# A nanobody against the RsbW kinase of Nocardia

A tryptophan on a strand, in a site otherwise built from helices and loops, marks the surface of interest on the Nocardia serine/threonine-protein kinase RsbW. All structures and binding outcomes here come from computation, with nothing measured.

The target, possibly one domain of the protein: MTSTRALRPATETVSVRVPARPIGLTMLRTTVESTAVVAYDDADGAAELGLIVEEVARGLLDSATDDSMLDCTVSCTDDVTRVRMSATTRSELHRDRHAVGWQIVDALTKDTRVIRSTFDHARHGYPTEVDFDWQPGVSAA

The starting nanobody: EVQLVESGGGLVQTGDSLRLSCAASGSTIPFRVMAWFRQAPGKQRELVARVFLNGDIDYADFAKVRFTISRDTAKQTVYLQMSSLRPEDTAVYYCAVVLSMQMYWGQGTQVTVSS

Predicted structure:
């Protein structure tokens, strides 16, 4: 009898760089959603993650320097998805606690952190990273 | 539409316990997160505890020892057991859920803890 060990889904990792512009947000959301569909076979969860990523990216875009790029790495494992997103920003990323989008992101994610480096003279801005974890949960479908 | 019905608040003495309940309706799939927040007069609304569909729980630091959150997914109901209540726990307590990137809130239930 050939023993095929039940394979854990490999960590599905995607790194993508998009323009810090509205078209880049759409490209990022779609890429993240597709990655999560492959990883979890959970269309509702994947759509939710895509929307969360788009909301965080919009926050970075609002502060991003002209002509900058958004970098995003998404690592899907059995139990958690880790997202790291970065851009060069011209000012602090202000998370308004009363902004509907950031309240929703905070409610749906864990360990959300904003990490801003000191001013980078070559980039004329602050390298800024937003990290968070997302729980794929139990599929309802 | 999503509806949240909170119950269990009231006036109690320091050291008493209360159990809050919140029944949520309006979704055919389970809510991926259910949460309790509180807001004292003149303060910002703050998270007390939240429970995810996979069973993971987060507590605010002030709640970790004295409060217990739980959910009944079949009933779409979330509970907050509050023990050893103190006057500083006096607040309006709000149930919250998220659906389709919208956050829904209950009307709140008042908890008042007297000395």
């Amino acid at each position: 009898m050939t023993s095929t060990r039940a394979l854990r889904p490999a960590t599905e990792t995607v790194s993508v760089r998009v323009p810090a512009r509205p078209i880049g947000l759409t490209m990022l959301r779609t890429t993240v959603e597709s990655t999560a569909v492959v990883a979890y076979d959970d269309a509702d969860g994947a759509a939710e993650l895509g929307l969360i990523v788009e909301e965080v990216a919009r926050g970075l875009l609002d502060s991003a320097t002209d002509d900058s790029m958004l970098d995003c790495t998404v690592s899907c494992t059995d139990d958690v998805t880790r997202v790291r997103m970065s851009a060069t920003t011209r000012s602090e990323l202000h998370r308004d606690r009363h902004a509907v989008g950031w309240q929703i992101v905070d409610a749906l994610t864990k360990d959300t952190r904003v990490i801003r480096s000191t001013f980078d003279h070559a980039r004329h801005g602050y390298p800024t990273e937003v990290d968070f974890d997302w729980q794929p949960g139990v599929s309802a479908a | 539409e999503v509806q949240l019905v909170e119950s269990g608040g009231g006036l109690v003495q320091t050291g008493d316990s209360l159990r809050l309940s919140c029944a949520a309706s309006g979704s055919t799939i389970p809510f991926r997160v259910m949460a309790w927040f509180r807001q004292a007069p003149g303060k910002q609304r703050e998270l007390v505890a939240r429970v995810f569909l996979n069973g993971d729980i987060d507590y605010a630091d002030f709640a970790k020892v004295r409060f217990t959150i739980s959910r009944d997914t079949a009933k779409q109901t979330v509970y907050l057991q509050m023990s050893s209540l103190r006057p500083e726990d006096t607040a309006v307590y709000y149930c919250a859920v998220v659906l389709s990137m919208q956050m829904y809130w209950g009307q709140g239930t008042q908890v008042t803890v007297s000395s």

Numbering is sequential along each chain, with no antibody scheme applied.

In the starting model, the binder's CDR1 meets the target's tryptophan, Trp134, and nearby acids. CDR2 reaches the target's helix end and loop at residues 106 to 110, while CDR3 lies against hydrophobic helical residues. Each mutant is made from, and compared with, the current lead, the best design so far.

## R50Q and F52M

What happens when CDR2 takes both R50Q and F52M? The calculation strongly disfavors the pair, and no reliable pose emerges. In the lead, binder Arg50 hydrogen-bonds to the target backbone at Asp106, Ala107 and Thr109, and binder Phe52 rests against target Lys110. Either loss could be responsible.

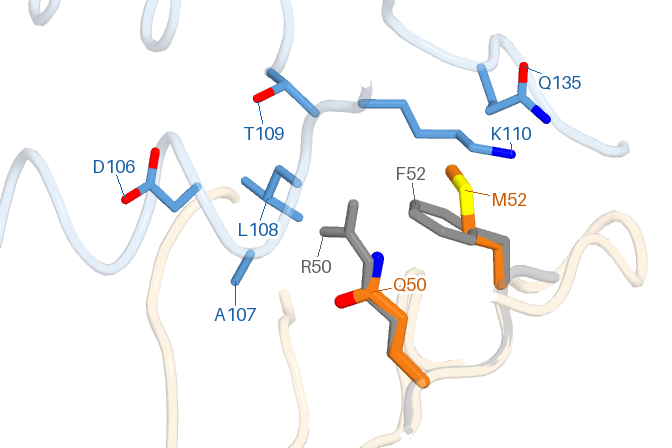
R50Q and F52M overlaid on the earlier pose near target Asp106 to Lys110, with old side chains gray, new ones orange and target residues blue. Dashes in these pictures mark polar contacts in a single prediction; the text counts only contacts that most of the models share.

## R32N

Can CDR1 exchange a charge for a small amide through R32N? This mutant is heavily disfavored. Binder Arg32 forms salt bridges with target Asp42 and Glu48 and leans on Trp134. With asparagine the placement becomes uncertain, suggesting that this design depends on those contacts.

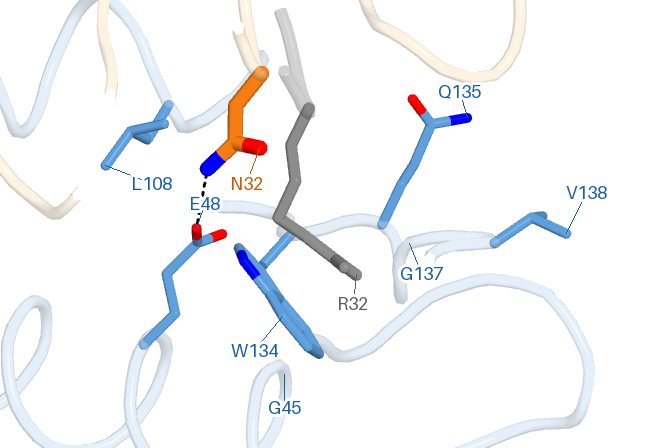
R32N near target Glu48 and Trp134.

## R50T

How does R50T fare? It is strongly disfavored, without a dependable pose. Backbone carbonyls at a helix end welcome a positive hydrogen-bond donor, and threonine, short and neutral, probably cannot serve them as the binder's arginine does.

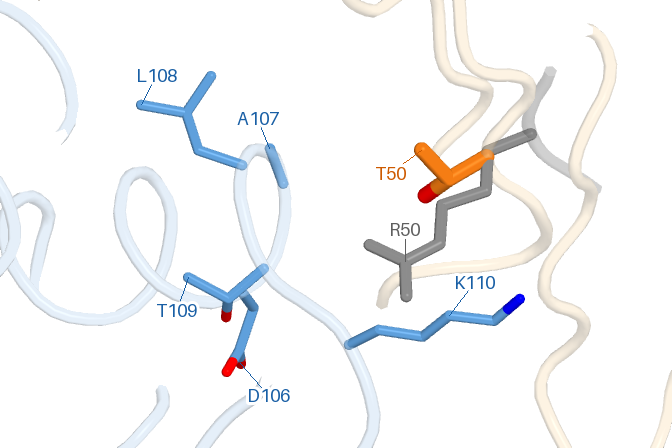
R50T beside target Asp106, Ala107 and Thr109.

## R50Y

Would a larger side chain do, as in R50Y? The calculation again disfavors it heavily and cannot settle on a complex. Tyrosine has reach, but its rigid ring and single neutral hydroxyl seem a poor substitute for arginine's three backbone partners.

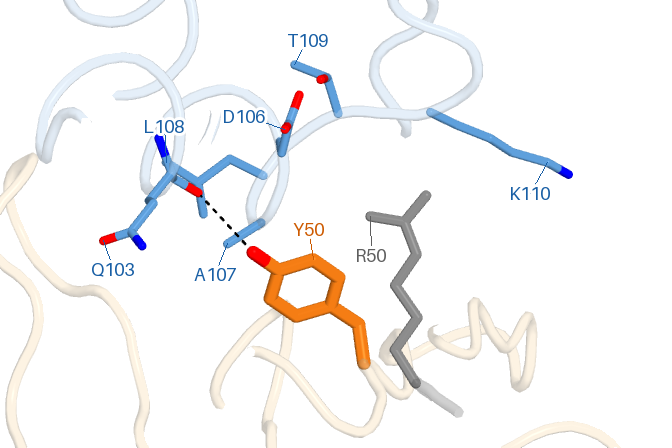
R50Y beside target Asp106, Ala107 and Thr109.

## F52V and M103Y

What of F52V in CDR2 with M103Y in CDR3? Together they are strongly disfavored. Valine removes the ring lying on target Lys110, while tyrosine replaces a methionine that only grazes target Ile104 and Ala107. With no trustworthy pose, the blame cannot be divided.

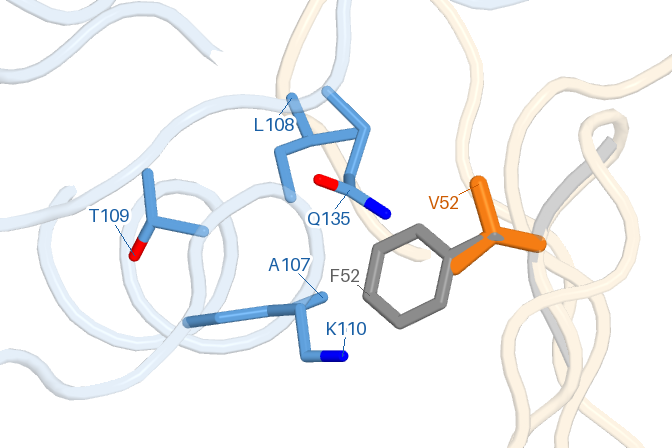
F52V overlaid on the earlier pose near target Lys110 and Gln135.

## F52Q

Can binder position 52 turn polar with F52Q? The calculation is indifferent, so the starting design remains the lead. Glutamine trades packing on target Lys110 for a hydrogen bond to Gln135, and the pose shifts. Binder Arg32, Phe37 and Leu47 gain packing, perhaps offsetting the loss of salt bridges to target Asp42 and Lys110 and of Arg50's bond to Asp106.

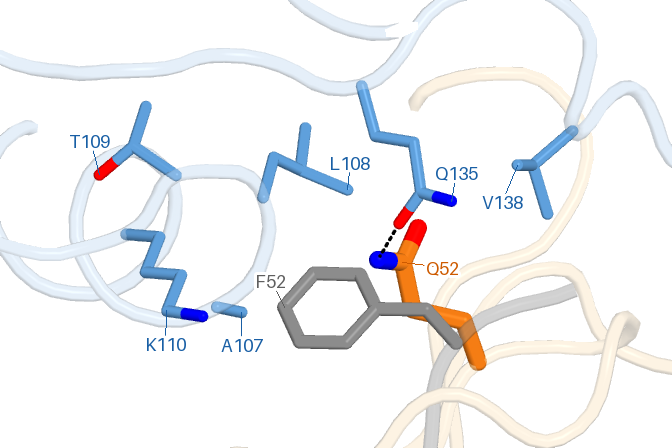
F52Q near target Lys110 and Gln135.

## N54R and M103F

What follows from N54R in CDR2 with M103F in CDR3? The pair is favored and becomes the current lead. Binder Asn54 only brushes target Gln135 and Gly137, whereas arginine forms a salt bridge with Asp79, hydrogen-bonds to the Asp78 backbone and lies along Gln135, Gly137 and Val138. Binder Phe103 turns a glancing touch into packing on target Gln103, Ile104 and Ala107. Both fits make chemical sense, but this mutant cannot apportion the credit.

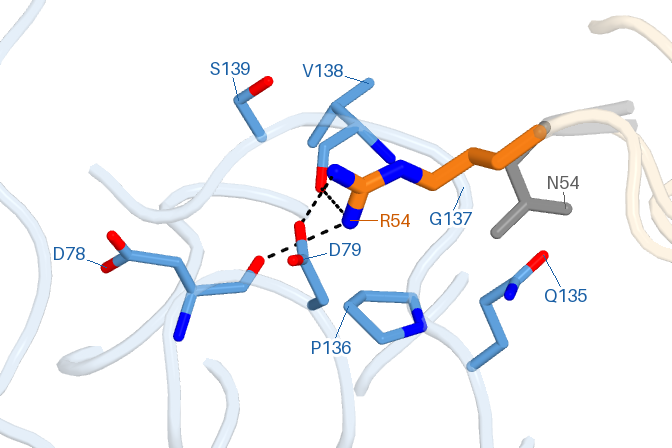
N54R among target Asp78, Asp79 and Gln135 to Ser139.

## R50K

Does lysine serve in R50K? The result is essentially level, and arginine stays. Lysine keeps the hydrogen bonds to the target backbone at Asp106, Ala107 and Thr109, and adds packing on Ala107. A long, positive donor appears to be what this helix end needs.

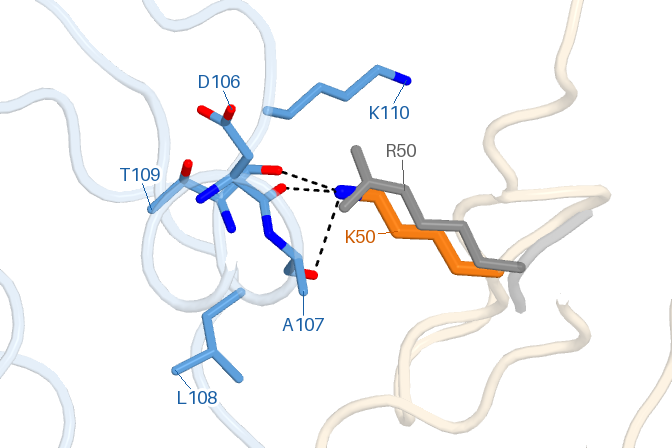
R50K beside target Asp106, Ala107 and Thr109.

## V33I

What does one more carbon do in V33I? It is neither favored nor disfavored, and valine is kept. Binder Val33, in CDR1, sits against target Leu108, while isoleucine only skims Leu108 and Ala107. Extra size brings no closer fit.

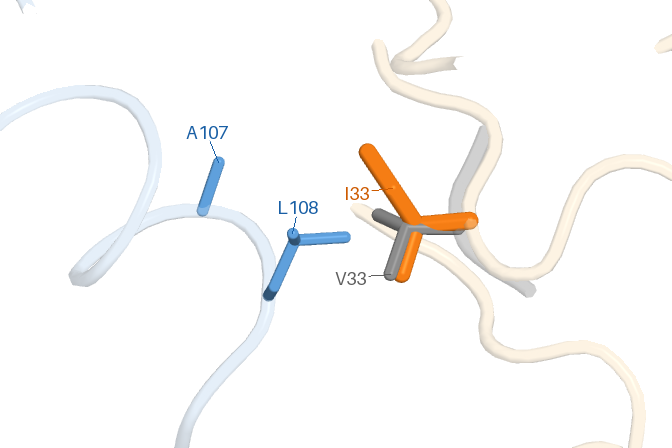
V33I near target Ala107 and Leu108.

## M101F

How is a ring received in CDR3 with M101F? The calculation sees little difference, so methionine stays. Phenylalanine keeps methionine's contacts with target Leu51, Ile52 and Ile104 and adds Glu55, Val105 and Leu108. Binder Val33 loses its hold on Leu108, however, which may cancel the gain.

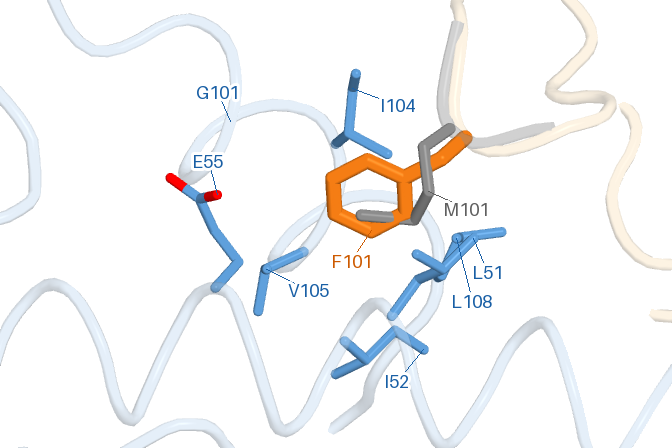
M101F against target Leu51, Ile52, Ile104 and Leu108.

## R54T

What does R54T do to the current lead? It comes out about even and is not adopted. Threonine gives up arginine's links to target Asp78, Asp79 and Val138, but hydrogen-bonds to Gln135 and still touches Gly137. Binder Arg32 also gains a bond to the target's Pro136 backbone. The Asp79 salt bridge therefore looks dispensable.

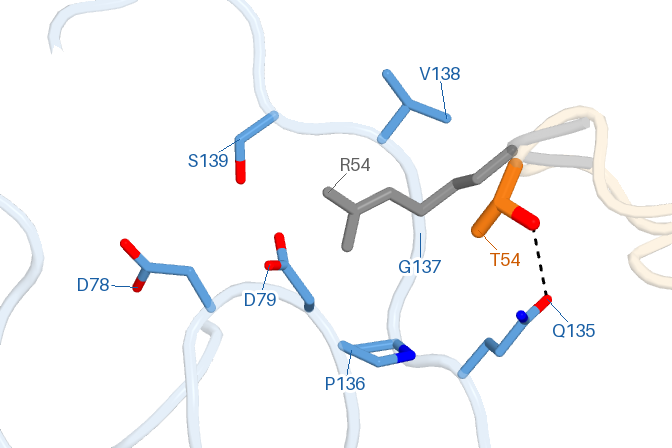
R54T near target Asp79, Gln135 and Gly137.

## R32N

How does R32N behave in a binder carrying Arg54 and Phe103? Here it is favored, and the mutant takes over as the current lead. Arginine's salt bridges to target Asp42 and Glu48 go, as does its packing on Trp134. Asparagine instead hydrogen-bonds to Glu48 and the Gln135 backbone. The same replacement was heavily disfavored earlier, so the added contacts elsewhere plausibly hold the binder steady enough for a short amide to work.

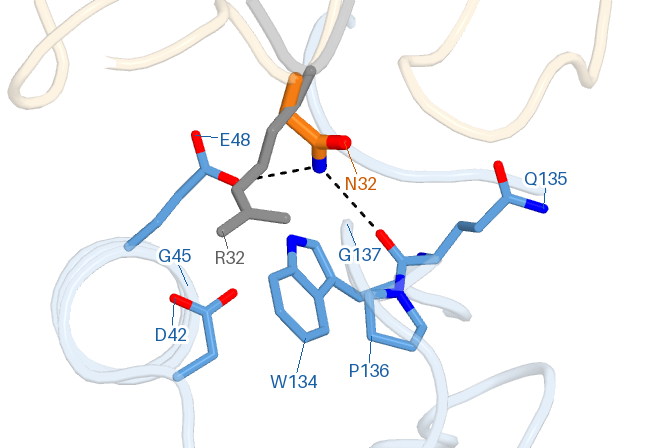
R32N near target Asp42, Glu48, Trp134 and Gln135.

## R50K and F52V

Can CDR2 accept R50K together with F52V? The calculation disfavors this strongly and yields no convincing pose. Valine removes the ring that now contacts both target Lys110 and Gln135. Lysine alone was tolerated in the previous lead, so suspicion falls on valine, though it is never tested by itself.

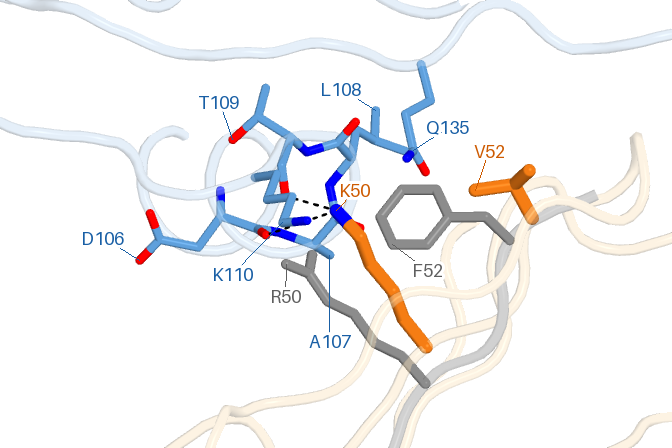
R50K and F52V near target Asp106 to Lys110 and Gln135.

## I29V and F103M

What if I29V in CDR1 accompanies F103M in CDR3? This mutant is disfavored by a wide margin. Binder Ile29 packs against target Asp44, which valine hardly reaches. Methionine keeps target Gln103 but loses Ile104 and Ala107. Both replacements thin the packing, and either could account for the drop.

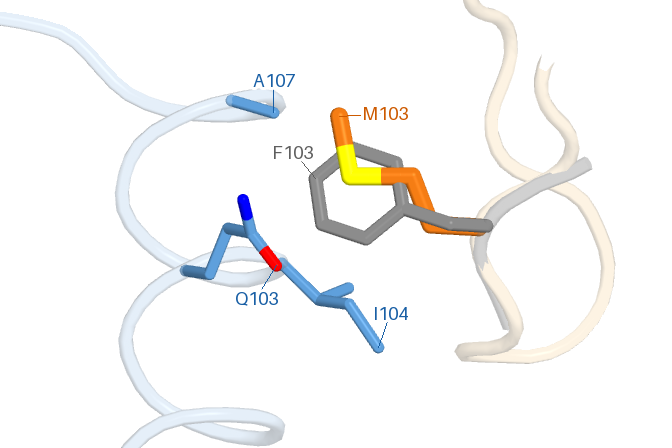
F103M beside target Gln103, Ile104 and Ala107.

## L53H

Is there a place for histidine in CDR2 through L53H? The calculation strongly disfavors it. Binder Leu53 lies on target Gly137, whereas histidine makes no lasting contact, and binder Phe52 loses target Gln135. Glycine leaves the backbone exposed, and leucine may cover it better than a polar ring does.

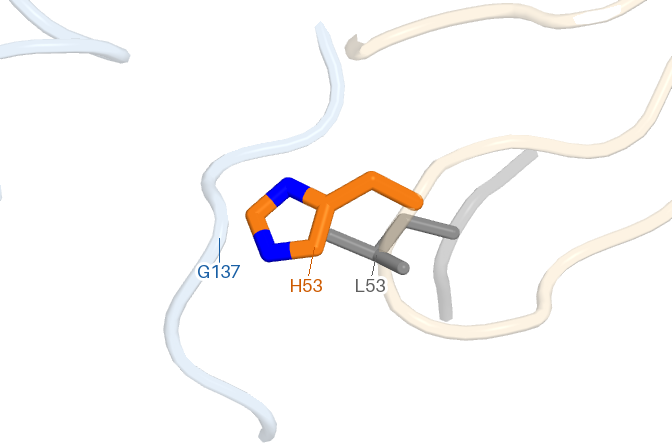
L53H near target Gly137.

## V98W

How does CDR3 take the bulk of V98W? It is disfavored. Tryptophan keeps valine's contact with target Leu108, adds Leu51 and Ile104, and hydrogen-bonds to Glu48, but the pose moves. Binder Ile29 leaves target Asp44, and binder Asn32 trades its bonds to Glu48 and Gln135 for contact with Ser139. Displacing CDR1 apparently costs more than the ring earns.

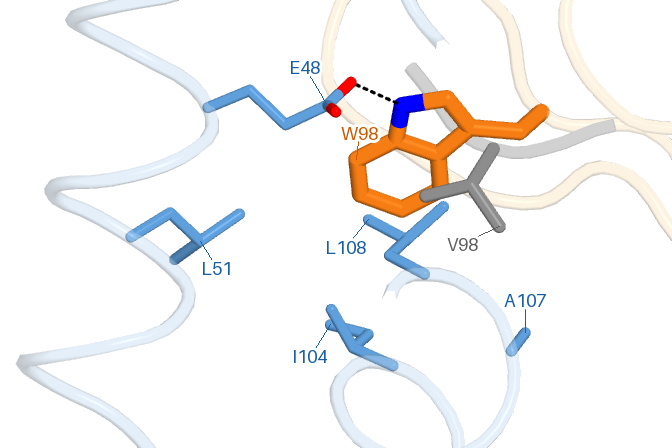
V98W among target Glu48, Leu51, Ile104 and Leu108.

## F52Y

What does a hydroxyl contribute in F52Y? The mutant is disfavored by the calculation. Tyrosine preserves packing on target Lys110 and Gln135 and adds a hydrogen bond to the Thr109 backbone, so the contacts do not explain the decline.

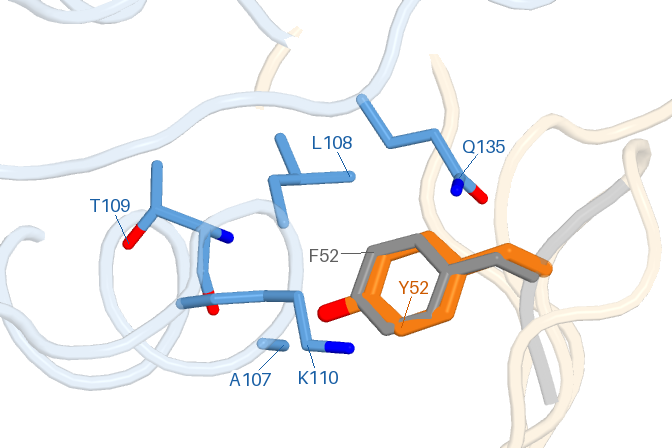
F52Y near target Thr109, Lys110 and Gln135.

## R50N

Can an amide stand in at binder position 50 with R50N? It is heavily disfavored, leaving the pose unresolved. Asparagine presumably lacks the length and charge to bridge the target backbone at Asp106, Ala107 and Thr109.

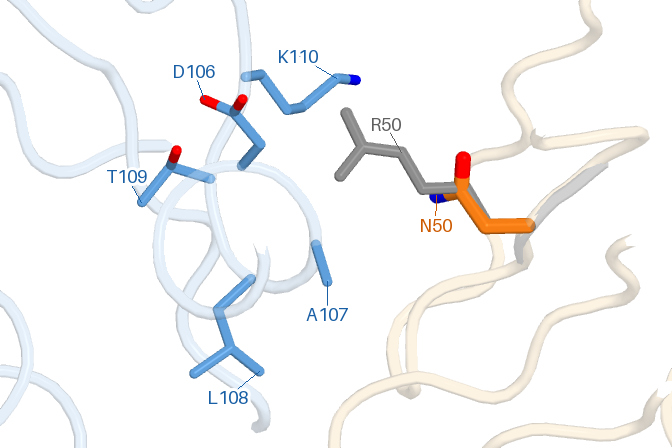
R50N overlaid on the earlier pose near target Asp106, Ala107 and Thr109.

## What this target wants

The best design carries R32N, N54R and M103F. The calculation strongly favors it over the start and models its interface with confidence.

Its sequence: EVQLVESGGGLVQTGDSLRLSCAASGSTIPFNVMAWFRQAPGKQRELVARVFLRGDIDYADFAKVRFTISRDTAKQTVYLQMSSLRPEDTAVYYCAVVLSMQFYWGQGTQVTVSS

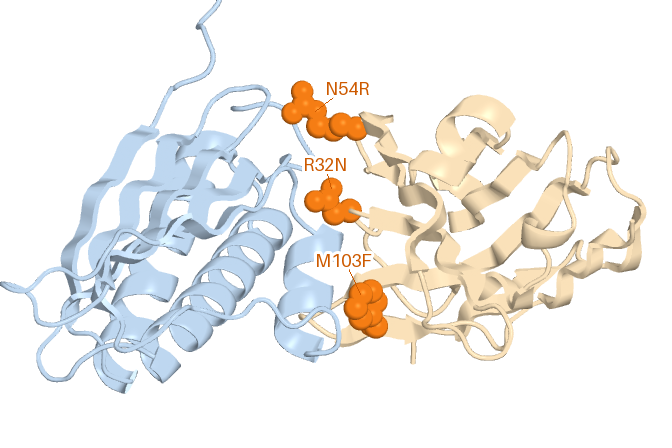
The final complex, with the target pale blue, the binder pale orange and side chains that differ from the start as orange spheres.

The predictions favor a long, positive side chain at binder position 50, facing the target backbone at Asp106, Ala107 and Thr109. Arginine or lysine serves, while every neutral replacement tried loses the pose. Nearby, they favor the binder's Leu53 on target Gly137 and Phe52 on target Lys110 and Gln135, although glutamine at 52 was tolerated in the starting design. Binder position 54 accepts arginine or threonine, and binder Asp56 pairs with target Lys110.

Against the target's helices, the favored design has hydrophobic side chains: Val33 and Val98 on target Leu108, Met101 on Leu51, Ile52 and Ile104, and Phe103 on Gln103, Ile104 and Ala107. Binder Asn32 is favored beside target Glu48 only in the background containing Arg54 and Phe103.

The predictions argue against histidine at binder position 53, tryptophan at 98, tyrosine at 52, either tested pairing with valine at 52, and trimming Ile29 and Phe103 together.